Designing a minibinder for VirS

An arginine, long and positively charged, stands on one strand of the target, the HTH-type transcriptional regulator VirS. Nearby are valines, an isoleucine and small polar loop residues, faced mainly by the first and third helices of a 93-residue minibinder. Every structure and outcome here is a computational prediction, and none comes from an assay.

The target sequence: MKGLVRSASLTHYAEIARSLNVDPLQQLRLVGLDPRCLLQPDLKIPVEAAARLLDSSARAAGVEDFGLRLAESRNASNLGPLALLWREPTLRAALVALKEFLYLHNQGLVLDIEESGGVVVLRLELVTVCQLSVRQSVELAVAVTYRLLKSLLGNHWHPSVVCFRHCAPRDDSRHHRVLGTSLQFNCLMDGIICRSSDLDRALPSADPEMARHVNQYLNSIRDDSRATLLGQVHQMIWTLLPTGRCSVEQVAAHLGRDRRTLHRQLTREGETFSSLLDQVRTELATRYLANPHHPLSEIAGVLGFSELSAFSRWFSRLFECSPSSWRTRSSPSAASKQPAQLFRTSA

The starting binder: MKERRRRIEEKIFNLLLNQIDANKEGEFDDEESKKKFDKLKRKVKRHIKRLSKRVLRFLIILLKVLKAQHPALKEDVEELIDFLRKAARKKQQ

Each candidate is made from the best design so far and compared with it.

1. Briefly, what does D21->M do to predicted binding? It impairs it severely. The binder's D21, on helix 1, forms a salt bridge with the target's R195, and with methionine there the complex cannot be modelled reliably. The neutral side chain offers nothing to the arginine's charge, which probably accounts for the loss.

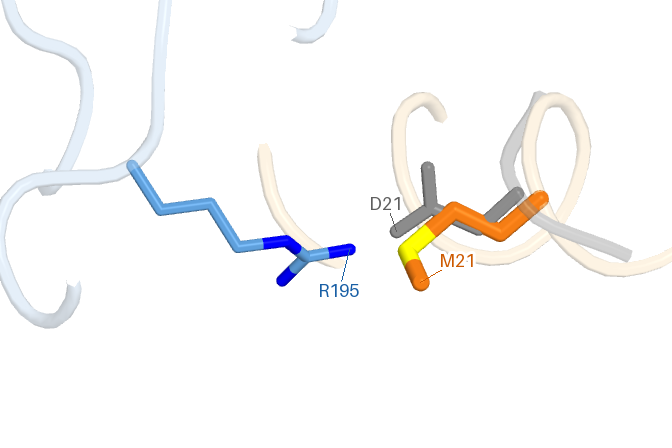
D21->M near the target's R195, with the variant laid onto the earlier pose; in close-ups the old side chain is gray, the new one orange and target residues blue. Dashes in these pictures mark polar contacts in a single prediction; some don't hold up in repeat predictions, and the text doesn't count them.

2. Were the binder to carry N14->D, L17->I and I61->V, how would it fare? Likely far worse, with no dependable placement. Beforehand, N14 grazes the target's R195, L17 rests against it, and I61 on helix 3 lies against the target's I193. Isoleucine branches nearer the backbone than leucine, and valine is shorter than isoleucine, so either could spoil a fit, but the swaps cannot be judged separately.

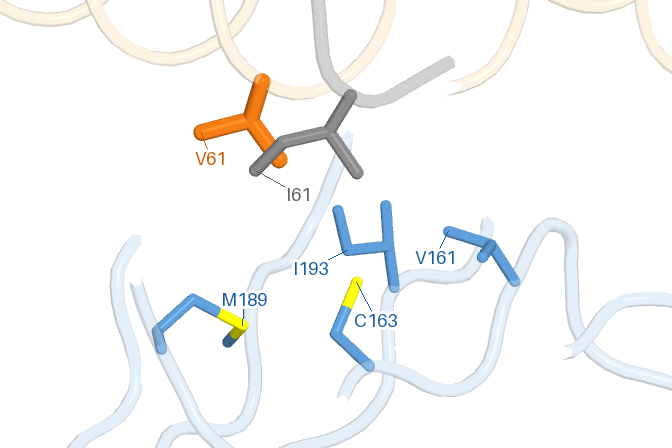
I61->V with the target's V161, C163, M189 and I193.

3. Suppose someone swaps in F13->K. Would that be an upgrade? No, a large predicted downgrade. The F13 ring on helix 1 covers the target's S116, G117 and V119, whereas the lysine version finds no convincing pose. A flexible, charged chain is presumably a poor substitute for a flat ring on this uncharged turn.

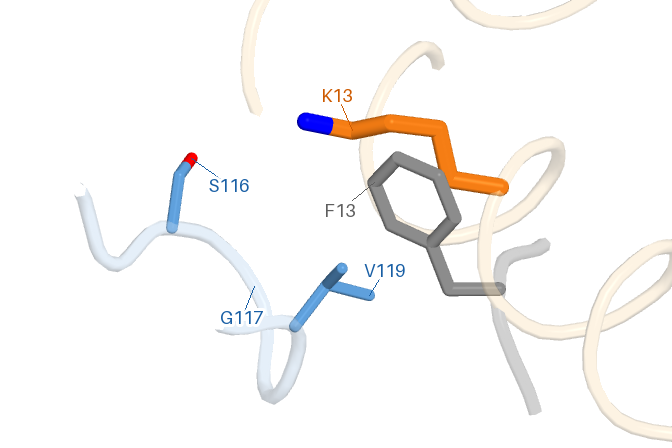
F13->K with the target's S116, G117 and V119.

4. What is the effect of Q69->E? It impairs predicted binding. Q69, on helix 3, only brushes the target's S182, yet the glutamate version has no trustworthy pose. The swap trades a hydrogen-bond donor for a negative charge, though so faint a contact does not explain the result.

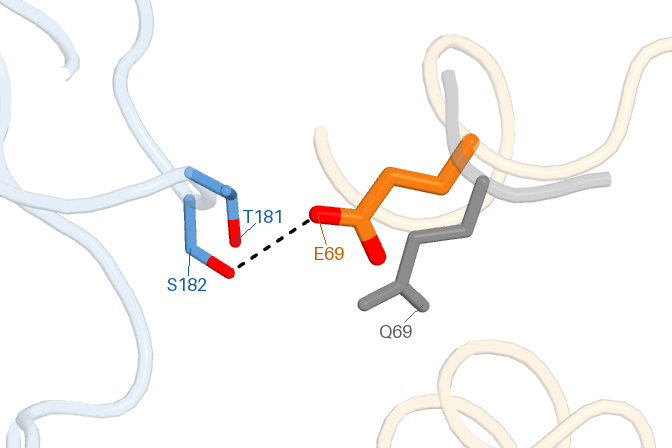
Q69->E with the target's T181 and S182.

5. How would a binder with L17->K and F58->S fare? Likely far worse, and its position becomes uncertain. Lysine brings a positive charge to where L17 meets the target's R195. Serine removes the helix 3 ring that spans the target's E114, S116, V119 and V121. Repulsion, lost nonpolar contact or both could be responsible.

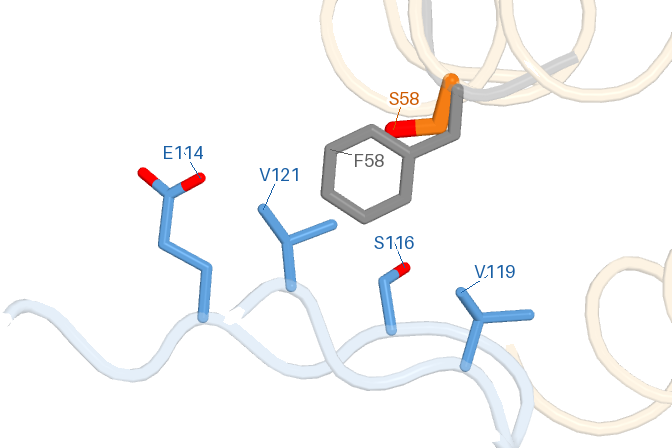
F58->S with the target's E114, S116, V119 and V121, the variant laid onto the earlier pose.

6. Would F58->Q, L62->R and V65->F be an upgrade? No, a steep predicted downgrade, with no reliable complex. These helix 3 positions ordinarily meet the target's strands: F58 around V119 and V121, L62 at I193, and V65 at V161 and Q184. Polar groups at 58 and 62 may suit that greasy surface poorly, and a ring at 65 may crowd it.

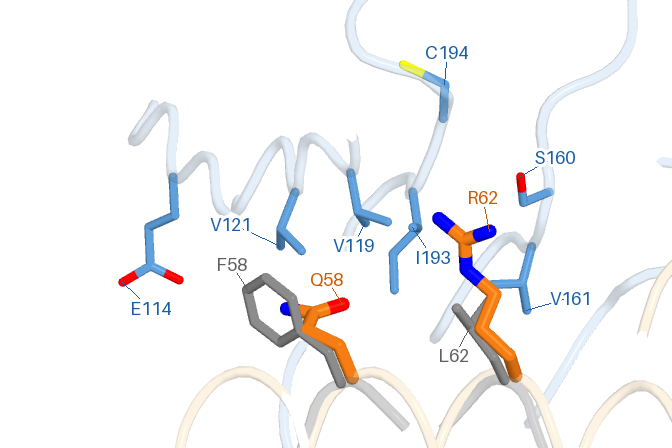
F58->Q and L62->R with the target's V119, V121, V161 and I193, the variant laid onto the earlier pose.

7. In short, K24->R and binding? The prediction improves, and this becomes the best design so far. Like the lysine, the arginine on helix 1 hydrogen-bonds to the target's P159 backbone and to S182. The unchanged contacts do not explain the gain, although arginine's broad tip may bridge those loops more comfortably.

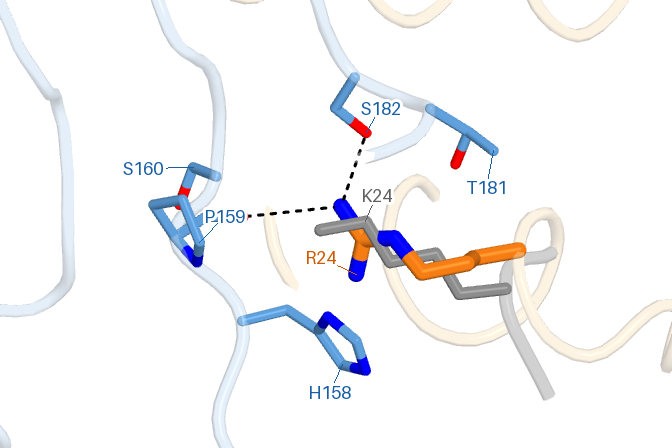
K24->R with the target's H158, P159, S160 and S182.

8. Were the binder to carry E10->D, R57->E and F58->M, where would it stand? Likely on par, so the swaps are not kept. D10 still leans on the target's G117. E57 gives up a salt bridge with the target's E114 but also ends a like-charge approach to R123. M58 retains V119 and V121 while releasing E114 and S116, and the binder's E9 gains a hydrogen bond to S116. Gains and losses may cancel.

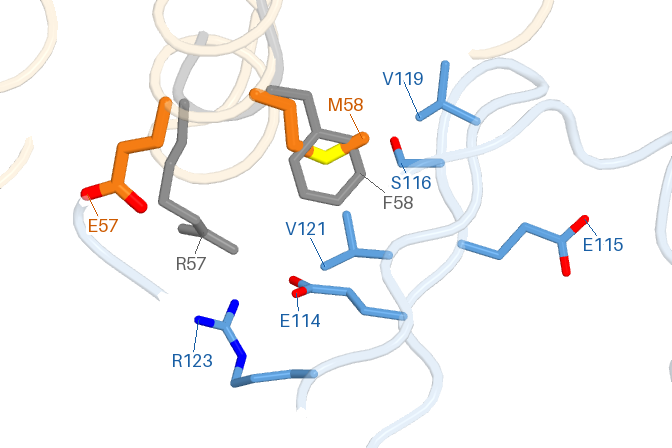
F58->M and R57->E with the target's E114, V119, V121 and R123.

9. Suppose L17->Y, R24->M and R57->Q go in together. Is that an upgrade? No, a large predicted downgrade, leaving no credible pose. Tyrosine adds bulk beside the target's R195, methionine cannot donate R24's hydrogen bonds to P159 and S182, and glutamine cannot form R57's salt bridge with E114. Since candidate 8 tolerates losing that bridge, the helix 1 swaps are the likelier causes.

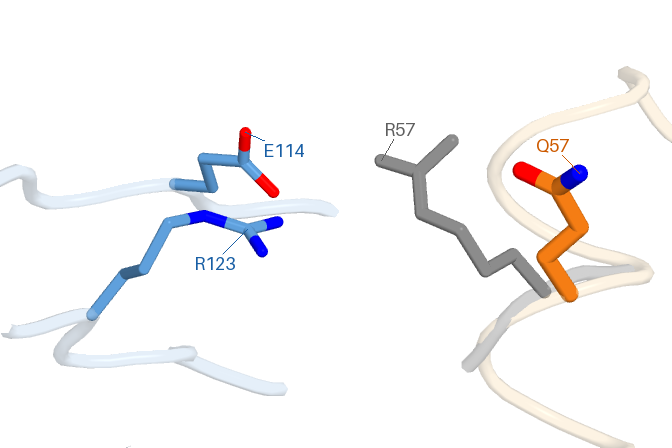
R57->Q with the target's E114 and R123, the variant laid onto the earlier pose.

10. What do E10->Q and I61->V do to binding? They impair it in the prediction. Q10 keeps the contact with the target's G117, but where I61 sits firmly against I193, V61 only skims V161, C163 and I193. The binder's R57 also loses its salt bridge with E114. Looser contact from the shorter side chain is a plausible cause, though it is not isolated.

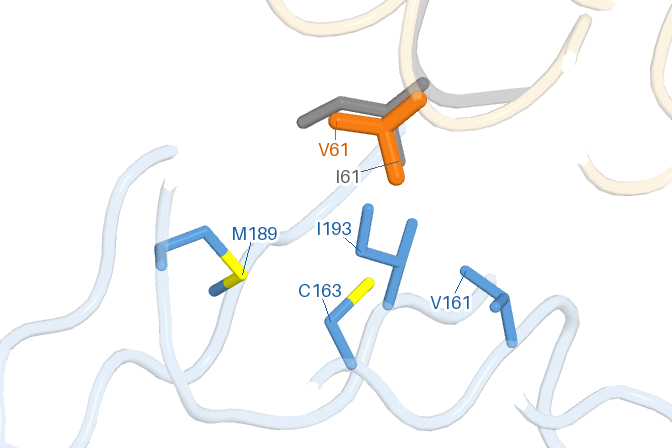
I61->V with the target's V161, C163, M189 and I193.

11. How would the binder fare with E9->R, E10->Y and I61->V? Likely far worse. R9 grazes the target's S116 and G117 as E9 does, while Y10 extends from G117 to G118. The binder shifts, leaving V61 off I193 and only lightly against R123 and M189, and taking R57 away from E114 and R123. N14 gains a hydrogen bond to R195, and L17 and D21 reach the target's S160, but these apparently fail to compensate.

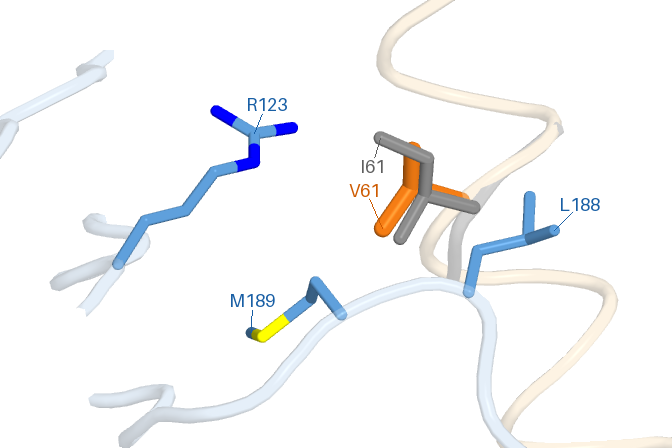
I61->V with the target's R123, L188 and M189, the old binder laid onto the new pose.

12. Would swapping in N14->D and V65->T be an upgrade? Yes, a predicted upgrade, and both are carried forward. D14 turns a glancing contact with the target's R195 into a salt bridge. T65, shaped much like valine, stays against V161 and adds a hydrogen bond to Q184. The binder's R85 pairs with the target's E298 and R57 moves clear of R123, although R54 approaches the like-charged R245. Either swap may contribute, and candidate 2's decline now looks more attributable to its other swaps.

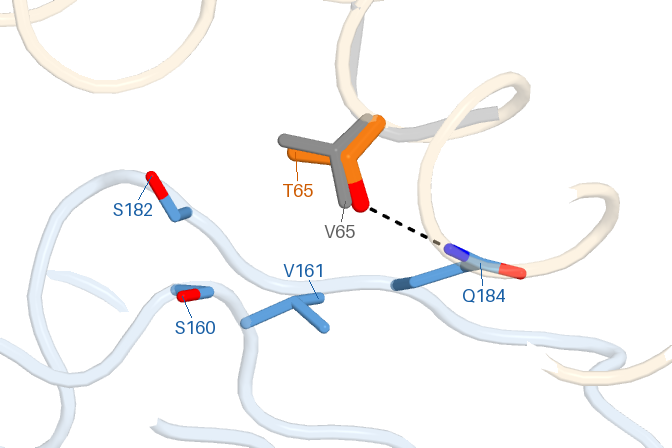
V65->T with the target's V161, S182 and Q184, the old binder laid onto the new pose.

13. Briefly, L62->Q and binding? The prediction falls sharply. Leucine nestles against the target's I193, while glutamine makes only faint contact with V119, S160, V161 and I193. The binder's T65 loses its hold on V161 too. A polar amide seems ill suited to this hydrophobic patch.

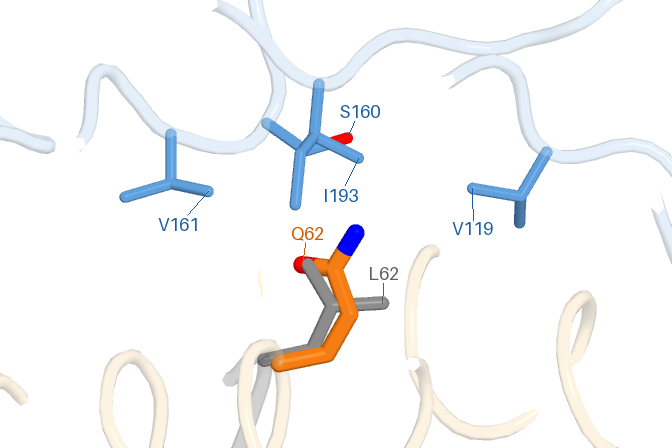
L62->Q with the target's V119, S160, V161 and I193.

14. Were the binder to carry E9->I, F58->I and K64->S, how would it compare? Likely better, and it takes over as the best design so far. I9 just reaches the target's G117, I58 narrows the ring's broad footprint to V121, and S64 brushes Q184 without the lysine's light contacts to N186 and E298. The binder's Q69 gains a hydrogen bond to S182, while R54 loses its contacts with S116 and the E115 backbone. The new bond may help, but the contacts do not clearly explain the gain.

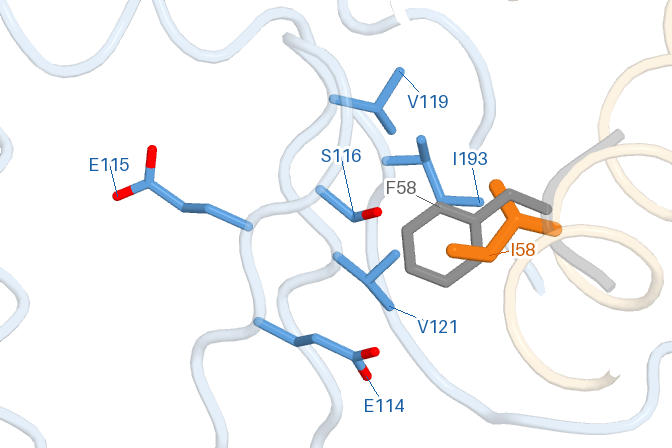
F58->I with the target's E114, S116, V119 and V121.

15. Suppose someone tries F13->Y and L17->P. An upgrade? No, a large predicted downgrade. Y13 keeps the target's V119 but leaves G117 for S160 and R195, hydrogen-bonding to S160, and P17 has no lasting target contact. The binder shifts: R6 and I9 settle against the turn at G117 as E10 leaves it, and D14 and N18 both lose their bonds to R195. Proline probably distorts helix 1, though tyrosine may share responsibility.

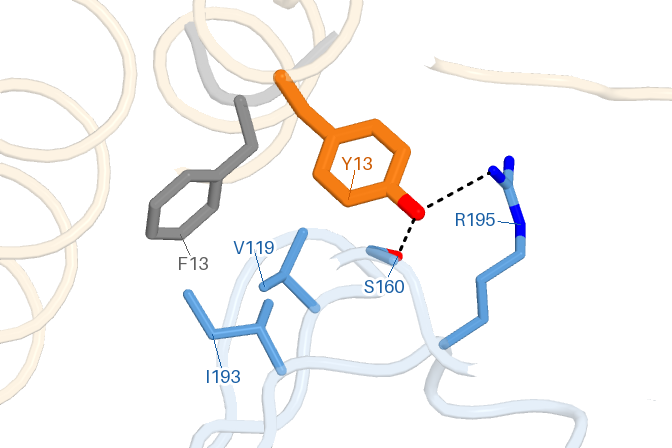
F13->Y with the target's V119, S160, I193 and R195, the old binder laid onto the new pose.

The best design overall is candidate 14, carrying E9->I, N14->D, K24->R, F58->I, K64->S and V65->T. It is predicted to bind far better than the start, with a confidently modelled interface.

Its sequence: MKERRRRIIEKIFDLLLNQIDANREGEFDDEESKKKFDKLKRKVKRHIKRLSKRVLRILIILLSTLKAQHPALKEDVEELIDFLRKAARKKQQ

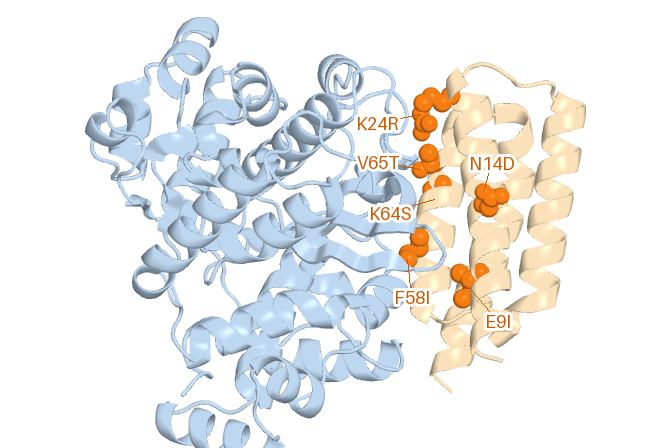
The final complex, with the target pale blue, the binder pale orange and side chains that differ from the start as orange spheres.

What, then, does VirS want from a binder? On helix 1, the predictions favor surrounding the target's R195 with the acids D14 and D21, the amide N18 and the nonpolar L17. They also favor F13 over the target's G117 and V119, and R24 hydrogen-bonding to S182 and the backbone of P159 and S160.

On helix 3, they favor a hydrophobic core: I61 and L62 against the target's I193, and a nonpolar residue at 58, which need not be aromatic, against V121. Polar binder residues suit the rim, with T65 beside V161, Q69 bonding to S182 and R54 pairing with E114. From helix 4, R85 reaches the target's E298.

The predictions argue against methionine at binder position 21, lysine at 13, glutamine at 62 and glutamate at 69. Valine at 61, serine or glutamine at 58, and replacements for L17 also accompany poorer predictions, though only ever in combination with other swaps.